Engineer: The target is a GFA family protein from Pseudomonadota: MQRTARCHCGNLTVECRGEPVNVFMCHCEMCQRRTGTAFNLGAWFPQGDVKISGPRKSYQRSGELGAQWTFQFCPNCGTSVCWTLESVFPDQVGVAVGCFADPGFPAPTLSFYGARRHAWLTQPAATPSHLGTLGSELE

The starting minibinder is: MEEKPITLIIKKEDFEKVLKAPNNRLLSFKAKYIDENGKEKIAYVIIFKQDDKIYAFLPKGVLGELIPDEEDDEYMKFKVKILKNVHIQ

Analyst: All the structures and outcomes here are computed predictions, not measurements.

Engineer: Is p.Leu26Gln/p.Ser28His predicted to enhance the binder's hold on the target?

Analyst: No, predicted binding falls sharply. The binder's loop residue Leu26 lies against target Asn22, Phe24, Phe89 and Leu110, while its Ser28 meets target Pro128 and hydrogen-bonds to His130. The variant has no reliable placement. Polar glutamine may suit that greasy patch poorly, or histidine may crowd serine's space.

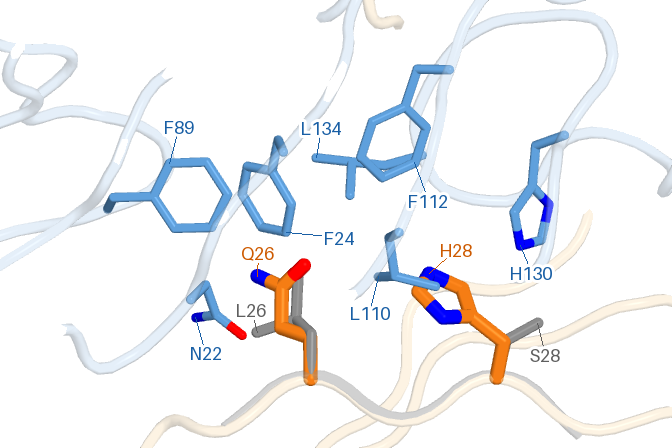
The p.Leu26Gln/p.Ser28His variant overlaid on the earlier pose near target Phe24, Phe89 and His130, with old side chains gray, new ones orange and target residues blue. In every panel, a dashed line is a polar contact in that particular model; the text counts only contacts that most of the models share.

Engineer: What impact does p.Arg25Met/p.Leu58His have?

Analyst: Predicted binding strength drops steeply, so the starting design remains the template. Binder Arg25 hydrogen-bonds to the backbone of target Val21, which methionine's side chain cannot do, while binder Leu58 only grazes target Gly135. Losing that bond could matter, but the variant's position is too uncertain to tell.

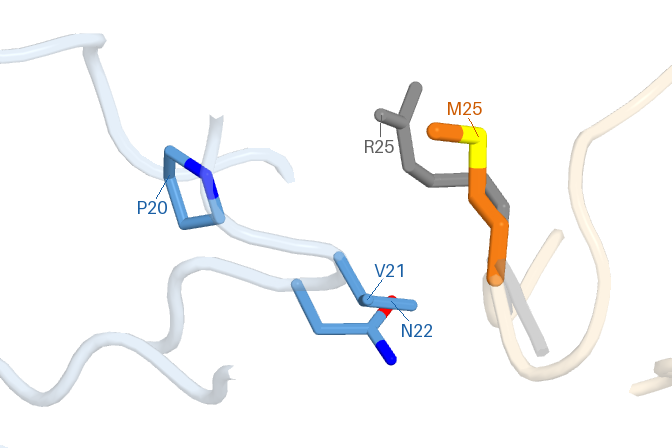
The p.Arg25Met mutation beside target Pro20, Val21 and Asn22.

Engineer: My colleague thinks p.Asn24His/p.Ser28Trp binds more poorly than the template. Do you agree?

Analyst: Yes, the prediction is far poorer, with no dependable binding arrangement. Binder Asn24 bonds to target Asn22 through its backbone, which histidine could also do. I suspect the bulky tryptophan replacing serine beside target Pro128 and His130, although neither mutation is seen alone.

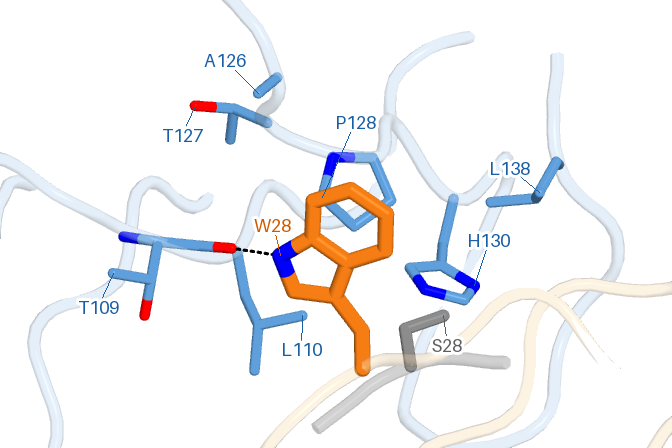
The p.Ser28Trp mutation near target Leu110, Pro128 and His130.

Engineer: Briefly, how does p.Asn24Gly/p.Ile46Val change binding?

Analyst: It leaves modelled binding about as is, and the template stays. Binder Gly24 keeps the backbone bond to target Asn22, so that bond needs no side chain. On the binder's third strand, Val46 retains isoleucine's contacts with target His130 and Leu134 but no longer reaches Phe112. A slightly shorter hydrophobe seems adequate.

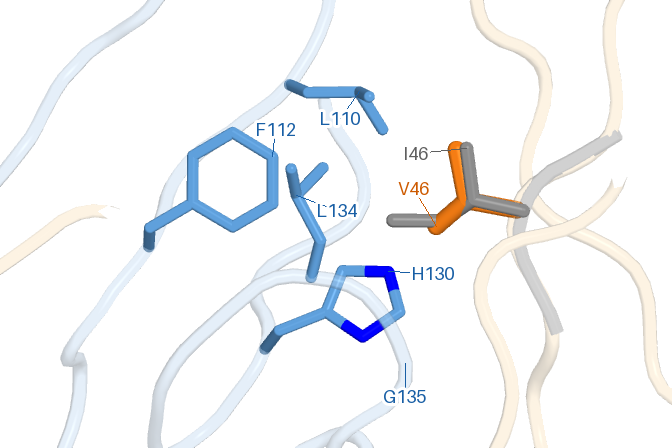
The p.Ile46Val mutation facing target Phe112, His130 and Leu134.

Engineer: Does p.Lys84Arg enhance binding?

Analyst: No, predicted binding is essentially unaltered, and it is not kept. Either residue on the binder's sixth strand hydrogen-bonds to the backbone of target Ser87. Both are long, positively charged donors, which probably makes them interchangeable here.

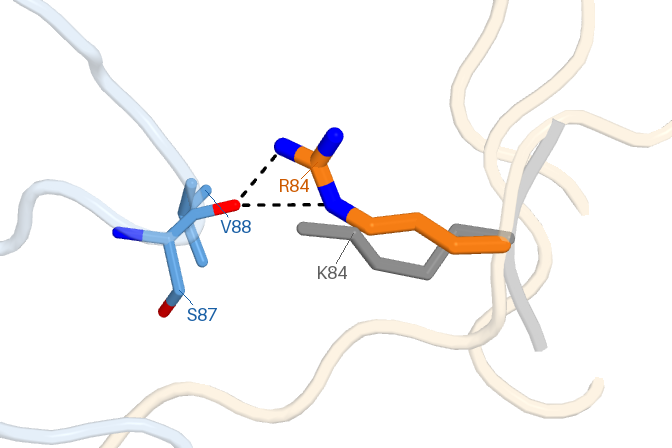
The p.Lys84Arg mutation beside target Ser87 and Val88.

Engineer: Identify the impact of p.Ile46Lys/p.Phe57Ala.

Analyst: Computed binding strength decreases greatly, and the binder has no trustworthy placement. Its Ile46 and Phe57, on neighboring strands, share target Leu134, with Phe57 also covering Val88. Lysine brings charge to this largely nonpolar surface and alanine removes the ring, so either could be responsible.

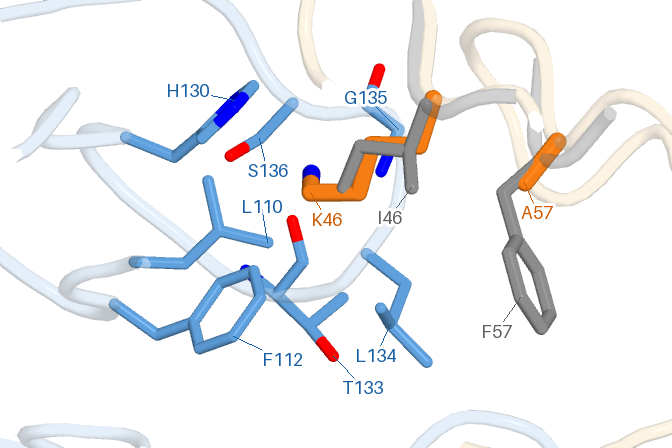
The p.Ile46Lys/p.Phe57Ala variant overlaid on the earlier pose near target Phe112, His130 and Leu134.

Engineer: Is my colleague right that p.Ile88Leu binds more poorly than the template?

Analyst: No, it is predicted to bind more strongly, and it becomes the template. Near the binder's end, Ile88 only brushes target Leu65. Leu88 instead settles against target Phe112 and Leu134, and its backbone bonds to Trp69 and Thr133. Binder His87 also gains hydrogen bonds to target Glu64 and Tyr113, and contact with Thr133. Moving the side chain's branch farther from the backbone apparently lets this tail seat better.

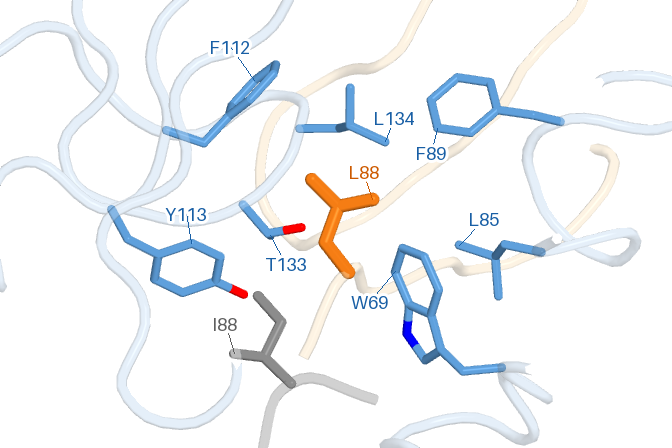
The p.Ile88Leu mutation near target Trp69, Phe112, Thr133 and Leu134, with the old binder overlaid on the new pose.

Engineer: What does p.Gln89Tyr do?

Analyst: It erodes predicted binding. The binder's terminal Gln89 touches target Cys28 and Tyr113, with a backbone bond to the latter. Tyrosine keeps only the Tyr113 packing, and binder His87 loses its own bond to that residue. A rigid ring may fit here less easily than a flexible chain.

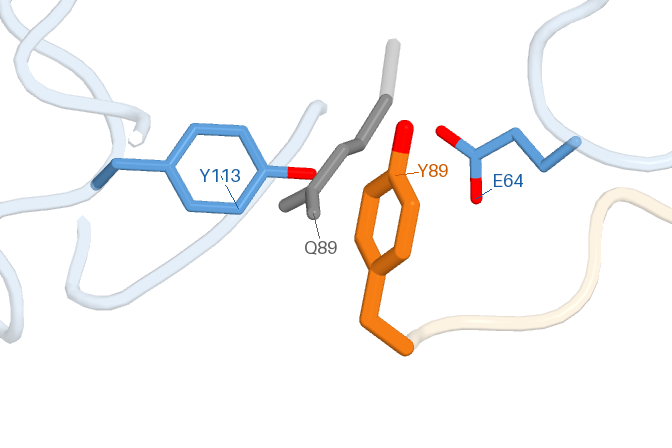
The p.Gln89Tyr mutation near target Glu64 and Tyr113, with the old binder overlaid on the new pose.

Engineer: Does the p.Phe57Tyr/p.Val86Ile variant enhance binding?

Analyst: No, it reduces modelled binding. Binder Phe57 and Val86 both rest on target Val88. Tyr57 keeps only target Leu134, Ile86 scarcely reaches Val88, and binder His87 loses its links to target Glu64, Tyr113 and Thr133. The added bulk at either position may displace the tail.

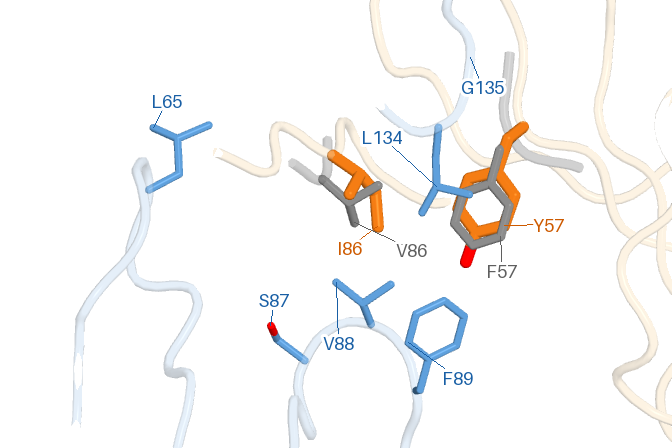
The p.Phe57Tyr/p.Val86Ile mutations around target Val88 and Leu134.

Engineer: How does p.Leu58Phe/p.Gln89Met affect binding strength?

Analyst: Predicted strength is largely unaffected, so the template stands. Binder Phe58, like leucine, only skims target Leu134 and Gly135. Flexible Met89 preserves glutamine's contacts, adding target Met30 and a backbone-to-backbone bond with Glu64, while binder His87 loses its bond to target Tyr113. These changes may offset each other.

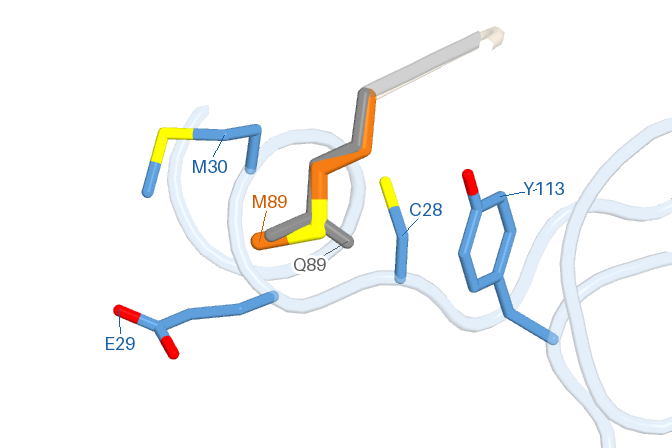
The p.Gln89Met mutation near target Cys28, Met30 and Tyr113.

Engineer: My colleague expects p.Arg25Met/p.Ile46Lys to bind more poorly. What is your opinion?

Analyst: The prediction agrees, by a wide margin, and gives no credible placement. The binder gives up the arginine that bonds to target Val21 and puts a charge against target Phe112 and Leu134. Both mutations have appeared in other badly weakened pairs, but their individual costs remain unknown.

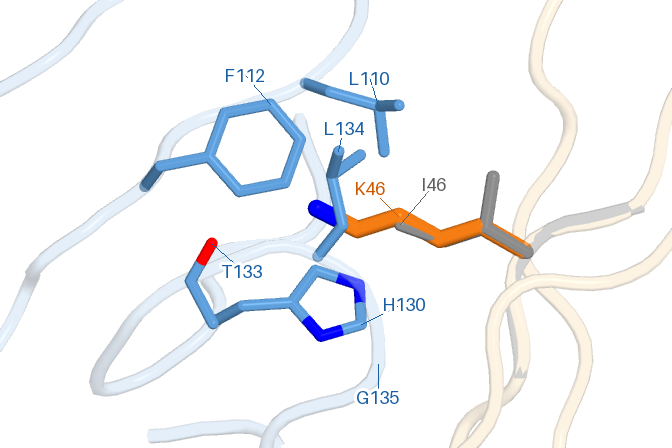
The p.Ile46Lys mutation near target Phe112, His130 and Leu134, with the variant overlaid on the earlier pose.

Engineer: Explain how p.Asn85Ile changes binding.

Analyst: Expected binding stays about level, and the template is unchanged. Binder Asn85 hardly meets target Leu65, whereas isoleucine packs against it, as suits two hydrophobes. Binder His87 loses its bond to target Tyr113, however, perhaps cancelling the benefit.

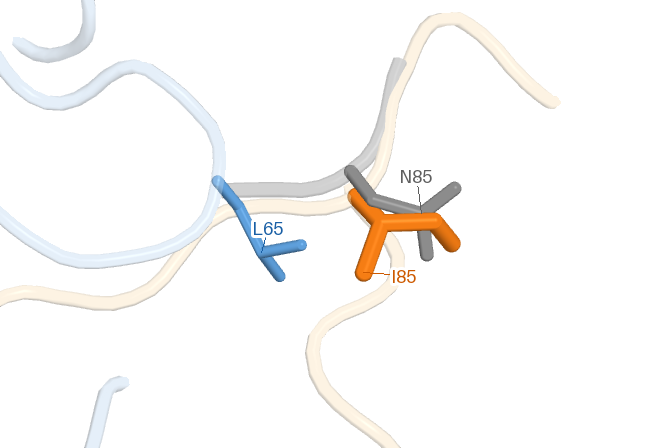
The p.Asn85Ile mutation beside target Leu65.

Engineer: Does p.Pro22Arg/p.Tyr44His enhance binding?

Analyst: Yes, it enhances predicted binding, and both mutations join the template. Binder Pro22 has no lasting contact, but long Arg22 lies along target Val21 and bonds to the backbone of Glu19. Binder His44 keeps tyrosine's packing against target Leu138 and adds a bond to its backbone. Meanwhile, binder Arg25 shifts its packing from target Val21 to Thr109. Either new hydrogen bond could contribute.

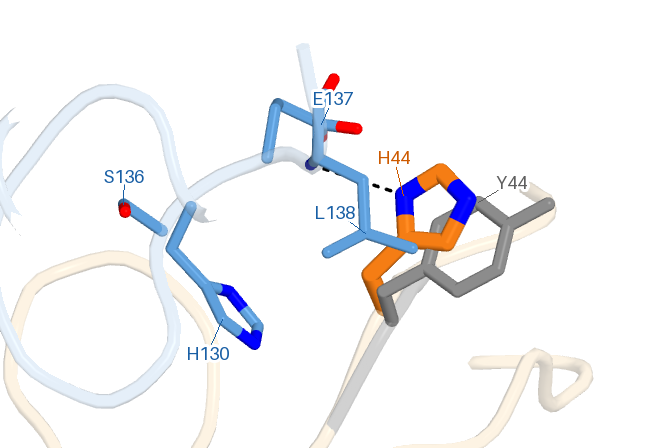
The p.Tyr44His mutation near target His130, Glu137 and Leu138.

Engineer: What is the impact of p.Phe15Val/p.His87Ser?

Analyst: Computed binding strength increases, making this design the template. In the outgoing template, binder His87 leans on target Glu64, Leu65 and Thr133 without hydrogen bonding. Ser87 touches only Glu64 but bonds to it, a natural pairing of hydroxyl and carboxylate. Position 15, in the binder's helix, makes no steady target contact either way. Serine is the likelier explanation, though an indirect effect of valine is possible.

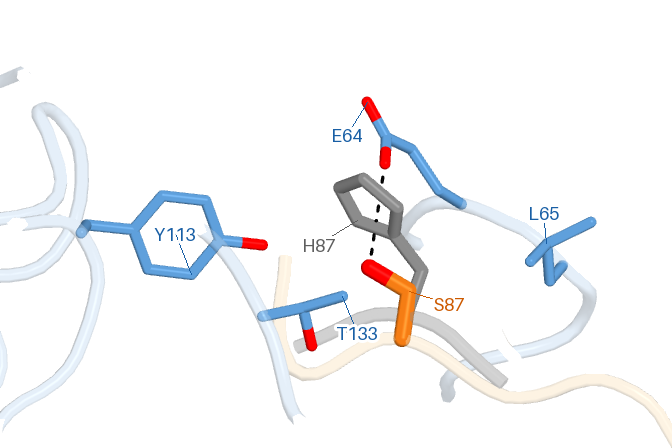
The p.His87Ser mutation near target Glu64, Leu65 and Thr133.

Engineer: Is it true, as my colleague thinks, that p.Phe57Asp/p.Leu58Glu binds more poorly?

Analyst: Yes, much more poorly in the prediction. Binder Asp57 still touches target Leu134 but loses Val88, while Glu58 stays as peripheral as leucine. Binder Leu88 also loses its backbone bond to target Trp69. Acidic groups probably make poor partners for this hydrophobic surface.

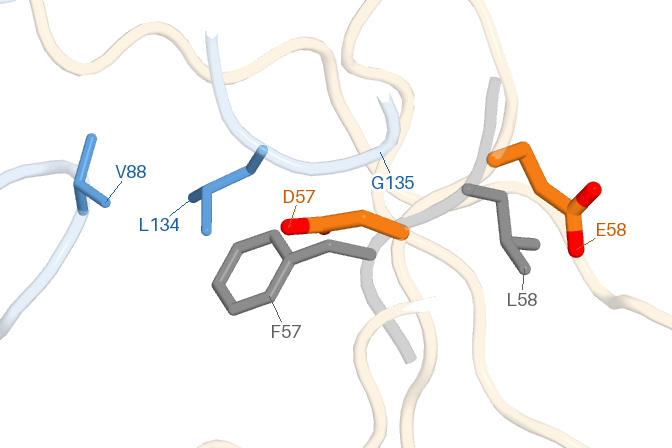
The p.Phe57Asp/p.Leu58Glu mutations near target Val88, Leu134 and Gly135.

Engineer: Briefly, what does p.Asn85Lys do to binding?

Analyst: It leaves predicted binding much as it is, and is not adopted. Binder Lys85 rests on target Leu65, presumably through its hydrocarbon stem, where asparagine barely reaches. As with isoleucine, this extra contact seems to be worth little.

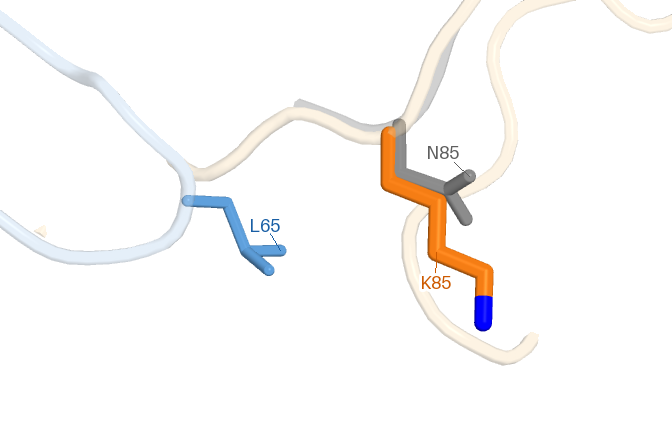
The p.Asn85Lys mutation beside target Leu65.

Engineer: Does p.Leu58Ala/p.Lys84Gln enhance binding?

Analyst: No, modelled binding is about the same, so the template holds. Binder Ala58 remains marginal, and Gln84 keeps the bond to target Ser87's backbone, suggesting that the charge is dispensable. Elsewhere, binder Arg22 and Gln89 gain bonds to target Pro20 and Glu64 respectively, while binder Leu88 loses contact with target Phe89.

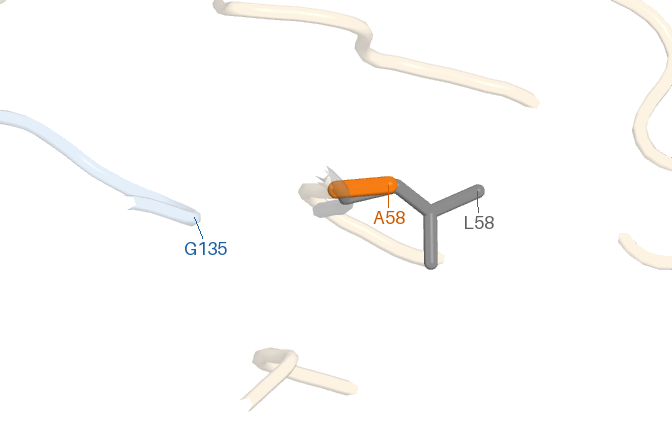
The p.Leu58Ala mutation beside target Gly135.

Engineer: Identify the effect of p.Arg25Gln/p.Ile46Ala.

Analyst: Predicted binding strength decreases. Binder Gln25 loses arginine's bond to target Val21, and Ala46 no longer engages target Phe112, His130 or Leu134. Both replacements are probably too short. New contacts from binder Arg22 to target Pro20, and from binder His44 to target Glu137 and Leu138, do not compensate.

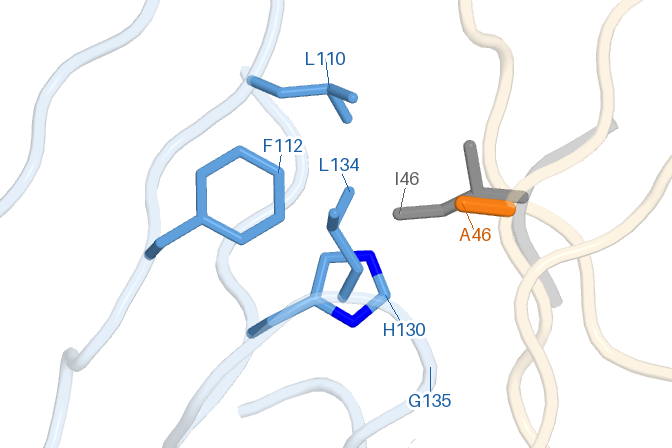
The p.Ile46Ala mutation facing target Phe112, His130 and Leu134.

Engineer: My colleague believes p.Leu27Phe/p.Lys77Arg binds more poorly than the template. Is that so?

Analyst: No, predicted binding is comparable, and the template stays. Neither of these binder strand positions steadily touches the target before or after, which likely explains the tolerance. Binder Asn85 gains contact with target Leu65, again without evident benefit.

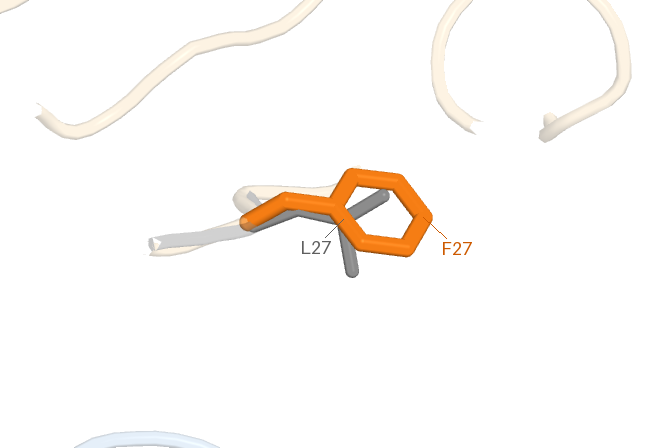
The p.Leu27Phe mutation, with no target residue close enough to draw.

Engineer: Which design is best overall?

Analyst: The one carrying p.Phe15Val/p.Pro22Arg/p.Tyr44His/p.His87Ser/p.Ile88Leu. It is predicted to bind far better than the starting design, with a confidently modelled interface.

Its sequence is: MEEKPITLIIKKEDVEKVLKARNNRLLSFKAKYIDENGKEKIAHVIIFKQDDKIYAFLPKGVLGELIPDEEDDEYMKFKVKILKNVSLQ

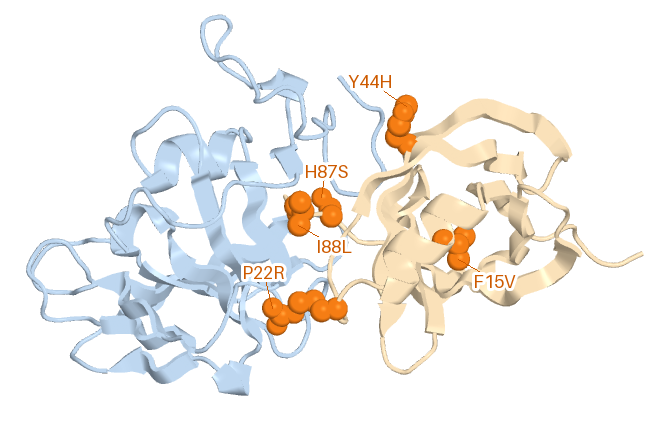
The whole final complex, with the target pale blue, the binder pale orange and side chains that differ from the start as orange spheres.

Engineer: What does this target want from a binder?

Analyst: The predictions favor a hydrophobic center: binder Leu26 against target Phe24, Phe89 and Leu110, isoleucine or valine at 46 against His130 and Leu134, and Phe57 with Val86 over target Val88. The clearest single gain is binder Leu88, seated on target Phe112 and Leu134.

Around that center, they favor hydrogen-bond donors. Binder Arg22, Arg25 and lysine, arginine or glutamine at 84 reach the target's backbone, while small serines at 28 and 87 pair with target His130 and Glu64. Binder His44 suits target Leu138, and position 89 takes flexible glutamine or methionine, while 85 is permissive.

They disfavor tyrosine at binder position 89. From paired mutations, and so less certainly, they also argue against charge or very small side chains at 46 and 57, added bulk at 28, 57 or 86, a polar residue at 26, and giving up Arg25.